Researcher: How does the starting antibody Fv sit on its target, a bacterial addiction module toxin of the HicA family?

Target: MAKHPNKHIRQAIEYAEQNGWTFVKAGPRSHLFGRLYCPRRDPDGHIFGVQSTPRVPENHARDIRRAVDRCEHPTE

Starting design: VH: QVQLVQSGAEVKKPGASVKVSCKAFGYTFTDHSIHWVRQAPGQGLEWVGWINPENGKTNYAQKFQGRVTMTRDTSISTAYMELSRLRSDDTAVYYCARGYQDFPILVIWGQGTMVTVSS VL: DIQMTQSPSSVSASVGDRVTIACRASESIDKQLNWYQQRPGKAPQLLIYAANLLLSGVPSRFSGSGSGTDFTLTINSLQPEDFATYYCQQDVDDGATFGGGTKLEIK

Backbone model:
Amino acid sequence: MAKHPNKHIRQAIEYAEQNGWTFVKAGPRSHLFGRLYCPRRDPDGHIFGVQSTPRVPENHARDIRRAVDRCEHPTE
Amino acid sequence: QVQLVQSGAEVKKPGASVKVSCKAFGYTFTDHSIHWVRQAPGQGLEWVGWINPENGKTNYAQKFQGRVTMTRDTSISTAYMELSRLRSDDTAVYYCARGYQDFPILVIWGQGTMVTVSS
Amino acid sequence: DIQMTQSPSSVSASVGDRVTIACRASESIDKQLNWYQQRPGKAPQLLIYAANLLLSGVPSRFSGSGSGTDFTLTINSLQPEDFATYYCQQDVDDGATFGGGTKLEIK
Repeated sequence: MAKHPNKHIRQAIEYAEQNGWTFVKAGPRSHLFGRLYCPRRDPDGHIFGVQSTPRVPENHARDIRRAVDRCEHPTE
Repeated sequence: QVQLVQSGAEVKKPGASVKVSCKAFGYTFTDHSIHWVRQAPGQGLEWVGWINPENGKTNYAQKFQGRVTMTRDTSISTAYMELSRLRSDDTAVYYCARGYQDFPILVIWGQGTMVTVSS
Repeated sequence: DIQMTQSPSSVSASVGDRVTIACRASESIDKQLNWYQQRPGKAPQLLIYAANLLLSGVPSRFSGSGSGTDFTLTINSLQPEDFATYYCQQDVDDGATFGGGTKLEIK
């Protein structure tokens, strides 16, 4: 699987995966690098669009980590 | 309970317009896209377009450009689809459906609104 | 425009059977494919998104697979409530496109 060219974003994706998120790489037609799907499989779940060339990569990586940290996963 | 409740069935003549409403319950209306999908009797599903309820931005299938208008009223958590210059092949059940944020993954569907166009 | 082709258009099967429904995209959509079930007289319901992610509450006998252009929905050990029409749908671009549907009928 091709990794994101930016080190900070690459590490944020790995962080998301460690927290149960699923990363799916986008195809050549998409302007996104891929999508991160949270471990919730219900209408309250979240998807984060990972950009190929964000304006400020470190901010984008921070936003990924924030999305992961804020995602609540009630397990009962 | 998260749900979408649509307005009742409509009978229209060719050339008229119809406006279908879709009221959202149980979630923050502006957080998720609303899509419209129609189904002619005995036929498959056909995407009509979507609206972003936060800012009102729309995107319509090319087939419907110039005849469809999608709007919303955030104060009552309601989306609308208006289809003009109706013809008999517009006869269908019209569904609204909630996306998963702004992705067209249609996780919650309304009950459908039958629109019949006949002379 | 991305076109979605489903096959077969209908299939007859018995309770307990394993059924596979195919969906083909006109160009690569990676795993950006969703599956819906529509029972007679009812609205469609989402079963699977991202090709193989099962929505909560959907029975584990349903599974999805595929990437690129070729996708399958598999139903193991059919139950009476599974007799319905199934649609695939791409979500790559704003023009979200459905396949023509596969009607699953009781034999």

Modeller: Every structure and binding effect here is predicted by computation, not measured in a laboratory. H: and L: mark the binder's heavy and light chains, target residues have no prefix, and numbering is sequential along each chain.

CDR-H3 lies against the target's D42 to I47 stretch, where H:R98, H:Y100 and H:Q101 hydrogen-bond to the backbone. CDR-L2 and framework residue L:Y49 cover Y37 and R40 to D42. L:D91 forms a salt bridge with R35, and L:E27 forms another with R29.

Researcher: What does F to L at position H:103 do?

Modeller: H:F103, in CDR-H3, rests against R35 and I47. The mutation is computed to be unfavorable, so the starting design remains the incumbent, the best so far. Leucine keeps both partners, while H:Q101 loses H46 and L:Q32 gains a hydrogen bond to the G27 backbone. A broad aromatic face probably covers this patch better.

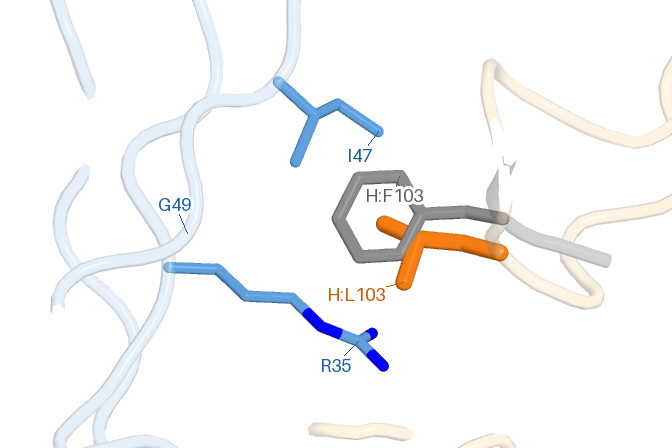
F to L at position H:103 is shown with the old side chain gray, the new one orange, and target residues R35, I47 and G49 blue. Dashes in these pictures mark polar contacts in a single prediction; the text counts only contacts that most of the models share.

Researcher: And Y to R at position H:100?

Modeller: The tyrosine hydrogen-bonds to the D42 and G45 backbones and touches P43, G45 and I47. Computed binding goes down. Arginine bonds instead to the P43, D44 and I47 backbones, and the pose shifts. Despite new contacts, including a salt bridge from H:R98 to D44, both H:R98 and H:Q101 lose their bonds to the target backbone, which may explain the cost.

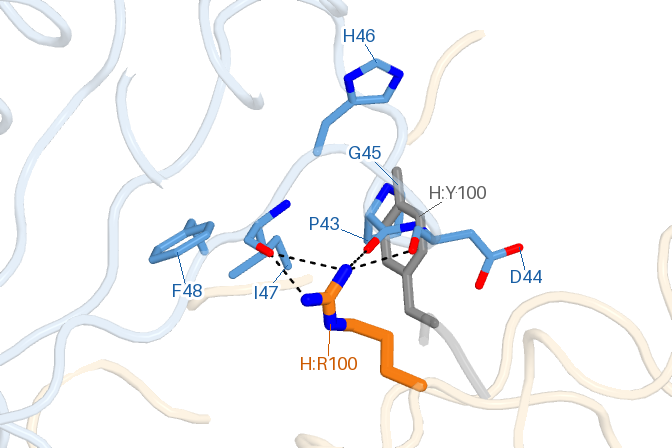
Y to R at position H:100 appears near P43, D44 and I47, with the old binder laid onto the new pose.

Researcher: What about combining R to S at position H:98, Q to H at position H:101, Y to S at position L:49 and A to N at position L:50?

Modeller: H:R98, H:Q101 and L:Y49 bond to the backbones of P43, I47 and R40, respectively. H:Q101 also touches H46, L:Y49 touches R41, and both light-chain residues meet Y37. The set is computed to be strongly unfavorable. No reliable pose emerges, so the new contacts are unknown. Losing several anchors together is a plausible cause, but no single mutation can be blamed.

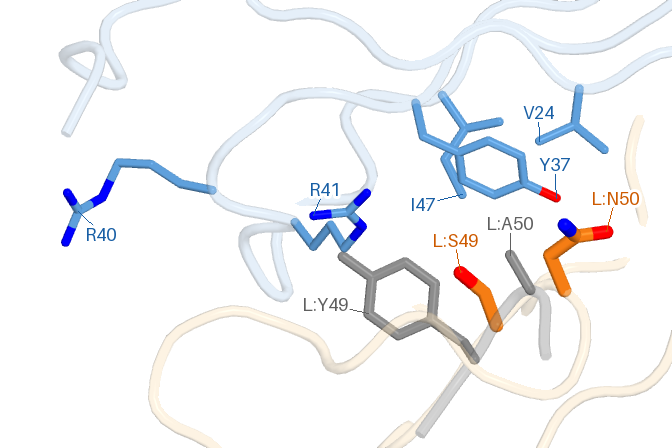
Y to S at position L:49 and A to N at position L:50 are shown with Y37, R40 and R41.

Researcher: How does L to F at position L:55 fare?

Modeller: This CDR-L2 leucine leans on D42. Computed binding goes up, and the mutant becomes the incumbent. Phenylalanine spans R41, D42 and P43. Its wider coverage of the loop seems to outweigh the packing lost between H:V107 and P43 and between L:S56 and R41.

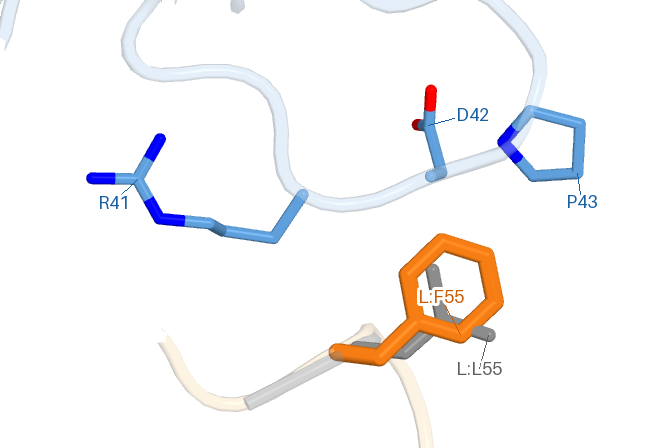
L to F at position L:55 is shown beside R41, D42 and P43.

Researcher: Nearby, what happens with L to M at position L:53?

Modeller: L:L53 lies against Y37 and R41. Predicted binding is about the same, and the incumbent stays. Methionine keeps both contacts and reaches T22, while L:K31 picks up V24. These additions apparently bring little net benefit.

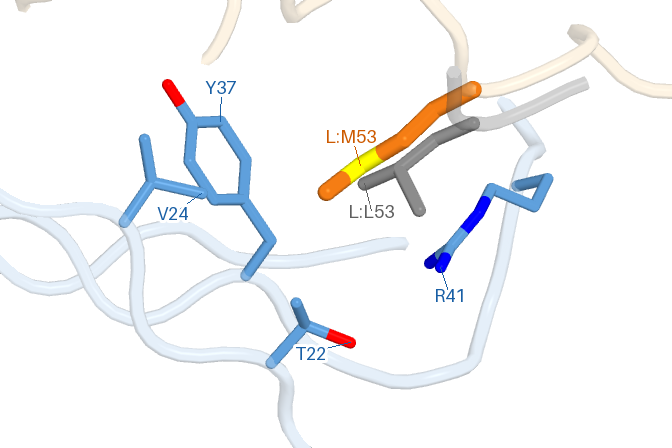
L to M at position L:53 appears with T22, V24, Y37 and R41.

Researcher: What about Q to L at position H:101?

Modeller: In the incumbent, the glutamine touches I47 and hydrogen-bonds to its backbone. The change is computed to be unfavorable. Leucine only grazes I47, and its side chain cannot form hydrogen bonds, suggesting that this target strand needs a polar partner.

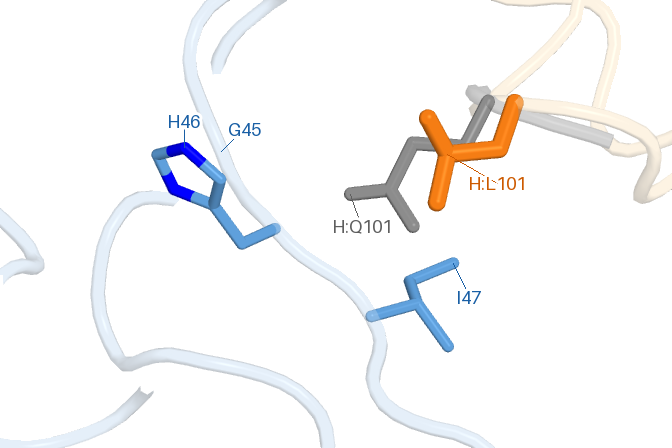
Q to L at position H:101 is drawn with G45, H46 and I47.

Researcher: And R to Q at position H:98?

Modeller: The arginine sits against P43 and bonds to its backbone. With glutamine, computed binding goes down. It hardly reaches P43, probably because it is too short to preserve the bond. A new contact between L:K31 and V24 does not compensate.

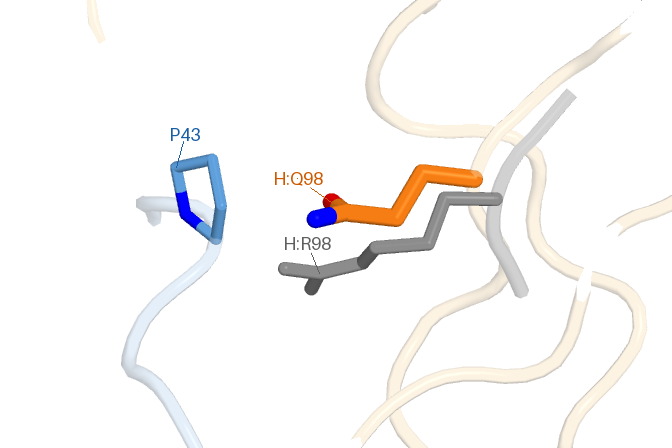
R to Q at position H:98 is shown beside P43.

Researcher: What does Q to L at position L:32 do?

Modeller: This CDR-L1 glutamine contacts R35 and, in the incumbent, hydrogen-bonds to the G27 backbone. The mutation is computed to be favorable and is carried forward alongside L:F55. Leucine gives up the bond, keeps R35 and adds A26. Nonpolar packing against alanine and the arginine's carbon chain may be worth more here than a hydrogen bond that competes with water.

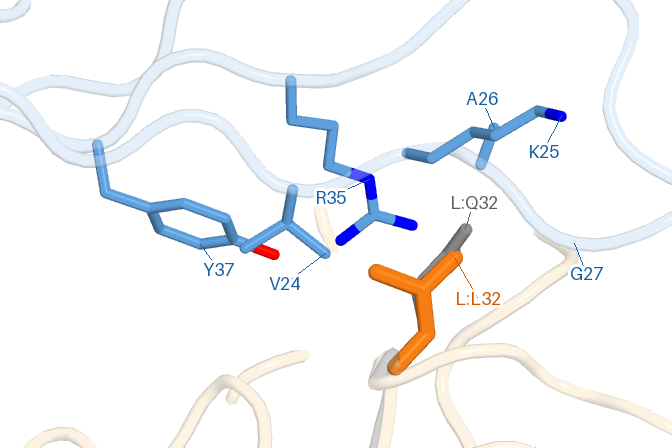
Q to L at position L:32 appears with A26, G27 and R35.

Researcher: Another trial combines P to A at position H:104, D to G at position L:30, F to L at position L:55 and V to Y at position L:92. What happens?

Modeller: H:P104 has no persistent target contact. L:D30 touches K25 and bonds to the G27 backbone, L:F55 covers R41 to P43, and L:V92 in CDR-L3 meets R29. Computed binding goes down sharply, so the incumbent stands.

Neither H:A104 nor L:G30 holds a contact, L:L55 only brushes its loop, and L:Y92 rests on G27. H:R98 and H:Y100 lose their bonds to P43 and D42, though H:Y100 gains one to I47. Undoing the favorable phenylalanine likely contributes, but this trial cannot apportion the loss.

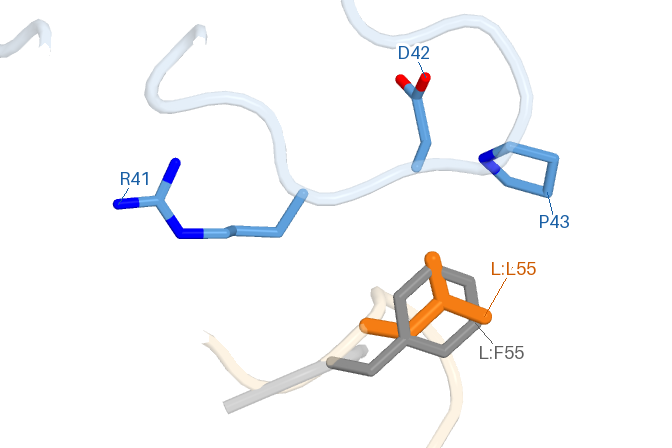
F to L at position L:55 is drawn with R41, D42 and P43.

Researcher: How about Y to L at position H:100?

Modeller: The tyrosine bonds to the D42 and G45 backbones and packs against those residues, P43 and I47. Computed binding is essentially unchanged, and tyrosine stays. Leucine retains only the G45 and I47 packing, while H:V107 regains P43 and L:D30 loses K25. The tyrosine's hydrogen bonds thus appear dispensable.

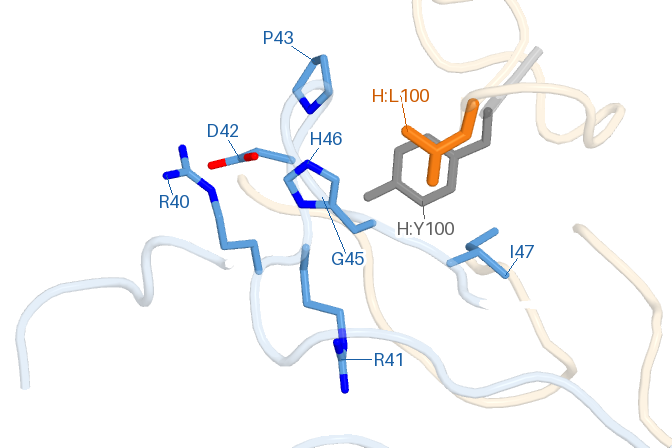
Y to L at position H:100 is shown with D42, P43, G45 and I47.

Researcher: What comes of D to N at position H:102, D to G at position L:30, K to G at position L:31 and V to D at position L:92 together?

Modeller: H:D102 makes no lasting contact, L:D30 engages K25 and G27, L:K31 skims V24, and L:V92 touches R29. The combination is computed to be favorable, and all four mutations enter the incumbent.

L:G31 forms a backbone-to-backbone hydrogen bond with K25, and L:D92 bonds to S30 and the G27 backbone. L:G30 only grazes K25 to G27, H:N102 remains without a steady partner, and L:I2 loses R29. The glycines may let CDR-L1 settle against the target while the new aspartate takes over at G27, but no mutation's share is isolated.

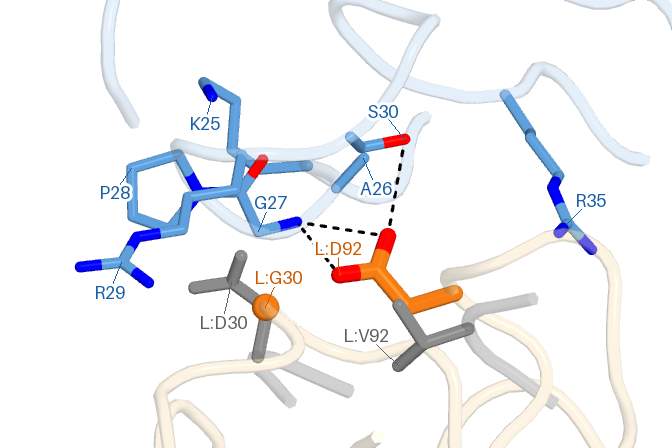
V to D at position L:92 and D to G at position L:30 appear with K25, G27, R29 and S30.

Researcher: And D to R at position L:94?

Modeller: This CDR-L3 aspartate has no stable contact with the target. The change is computed to be neutral and is not kept. Arginine lies against R29, where repulsion between like charges may offset the added packing.

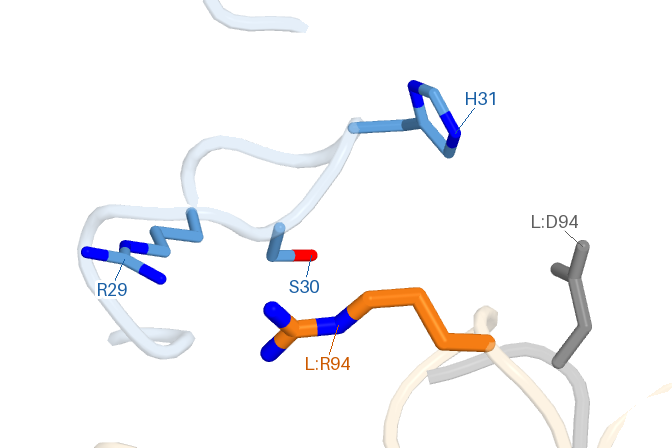
D to R at position L:94 is shown near target residues R29, S30 and H31.

Researcher: What does L to V at position L:54 do?

Modeller: This CDR-L2 leucine scarcely meets R41. Predicted binding holds about level, leaving the incumbent in place. Valine's contact is just as marginal, so probably neither side chain contributes much.

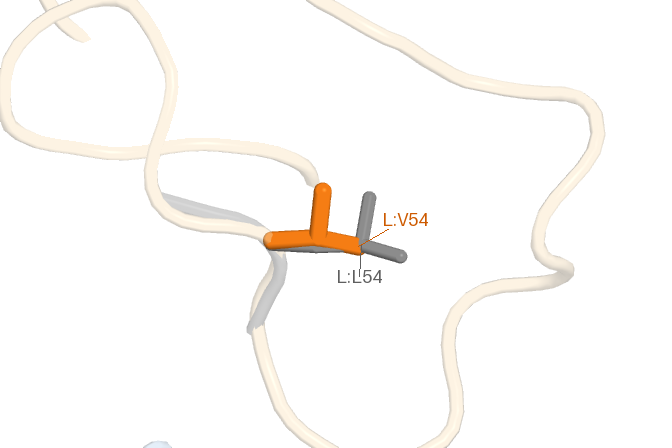
L to V at position L:54 is shown with no target residue close enough to draw.

Researcher: And L to V at position L:53?

Modeller: That leucine contacts Y37 and R41. Computed binding goes down. Valine keeps R41 but loses Y37, and H:Y100 loses its packing against D42. Since methionine preserves the Y37 contact and is tolerated, reach seems to matter here.

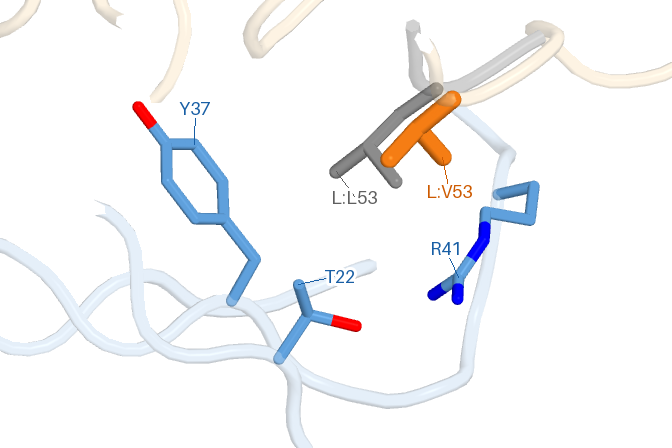
L to V at position L:53 is drawn with T22, Y37 and R41.

Researcher: How does Y to K at position H:100 fare?

Modeller: The tyrosine now touches D42, P43, G45, H46 and I47, with its bonds to the D42 and G45 backbones intact. Computed binding barely moves, so the incumbent stays. Lysine keeps both bonds and packs against G45 and I47, while H:V107 meets P43 and L:L54 and L:S56 add contacts with R41. Arginine's earlier penalty therefore probably reflects the shifted pose more than positive charge or loss of the ring.

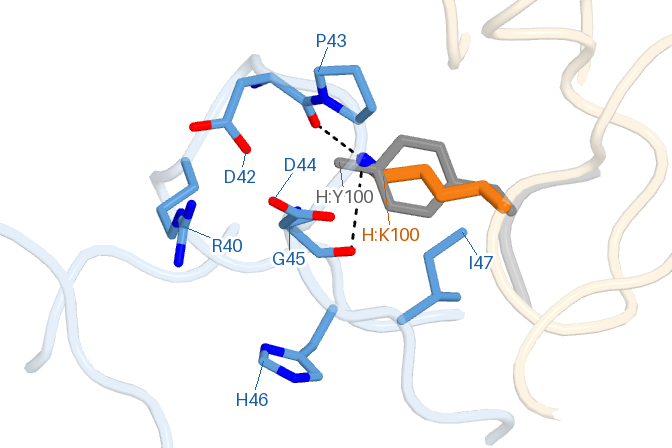
Y to K at position H:100 appears with D42, P43, G45 and I47.

Researcher: Which design is best overall?

Modeller: It is the incumbent carrying H:N102, L:G30, L:G31, L:L32, L:F55 and L:D92. Its computed binding is far better than the starting design's, and its interface is predicted with confidence.

Final design: VH: QVQLVQSGAEVKKPGASVKVSCKAFGYTFTDHSIHWVRQAPGQGLEWVGWINPENGKTNYAQKFQGRVTMTRDTSISTAYMELSRLRSDDTAVYYCARGYQNFPILVIWGQGTMVTVSS VL: DIQMTQSPSSVSASVGDRVTIACRASESIGGLLNWYQQRPGKAPQLLIYAANLLFSGVPSRFSGSGSGTDFTLTINSLQPEDFATYYCQQDDDDGATFGGGTKLEIK

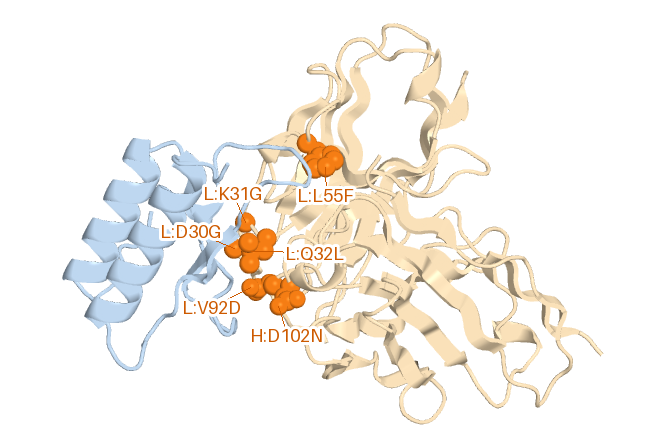
The whole final complex shows the target in pale blue, the binder in pale orange, and side chains that differ from the start as orange spheres.

Researcher: What does this target want from a binder?

Modeller: The predictions favor hydrogen bonds to the target backbone, supported by well-fitted packing. In CDR-H3, that means a long donor at H:98 for P43, a polar side chain at H:101 for I47, and an aromatic ring at H:103 over R35 and I47. On the light chain, they favor phenylalanine at L:55 across R41 to P43, leucine at L:32 against A26 and R35, and a nonpolar residue at L:53 long enough to reach Y37.

The glycines at L:30 and L:31, L:D92 and H:N102 are supported only as a group. L:Y49, L:A50 and the salt bridges to R29 and R35 persist, though none is tested alone. H:100 tolerates leucine or lysine, and the changes tried at L:54 and L:94 make little predicted difference.

The predictions argue against the smaller side chains tried at H:98, H:103 and L:53, leucine at H:101, arginine at H:100, and replacing several backbone-binding anchors at once.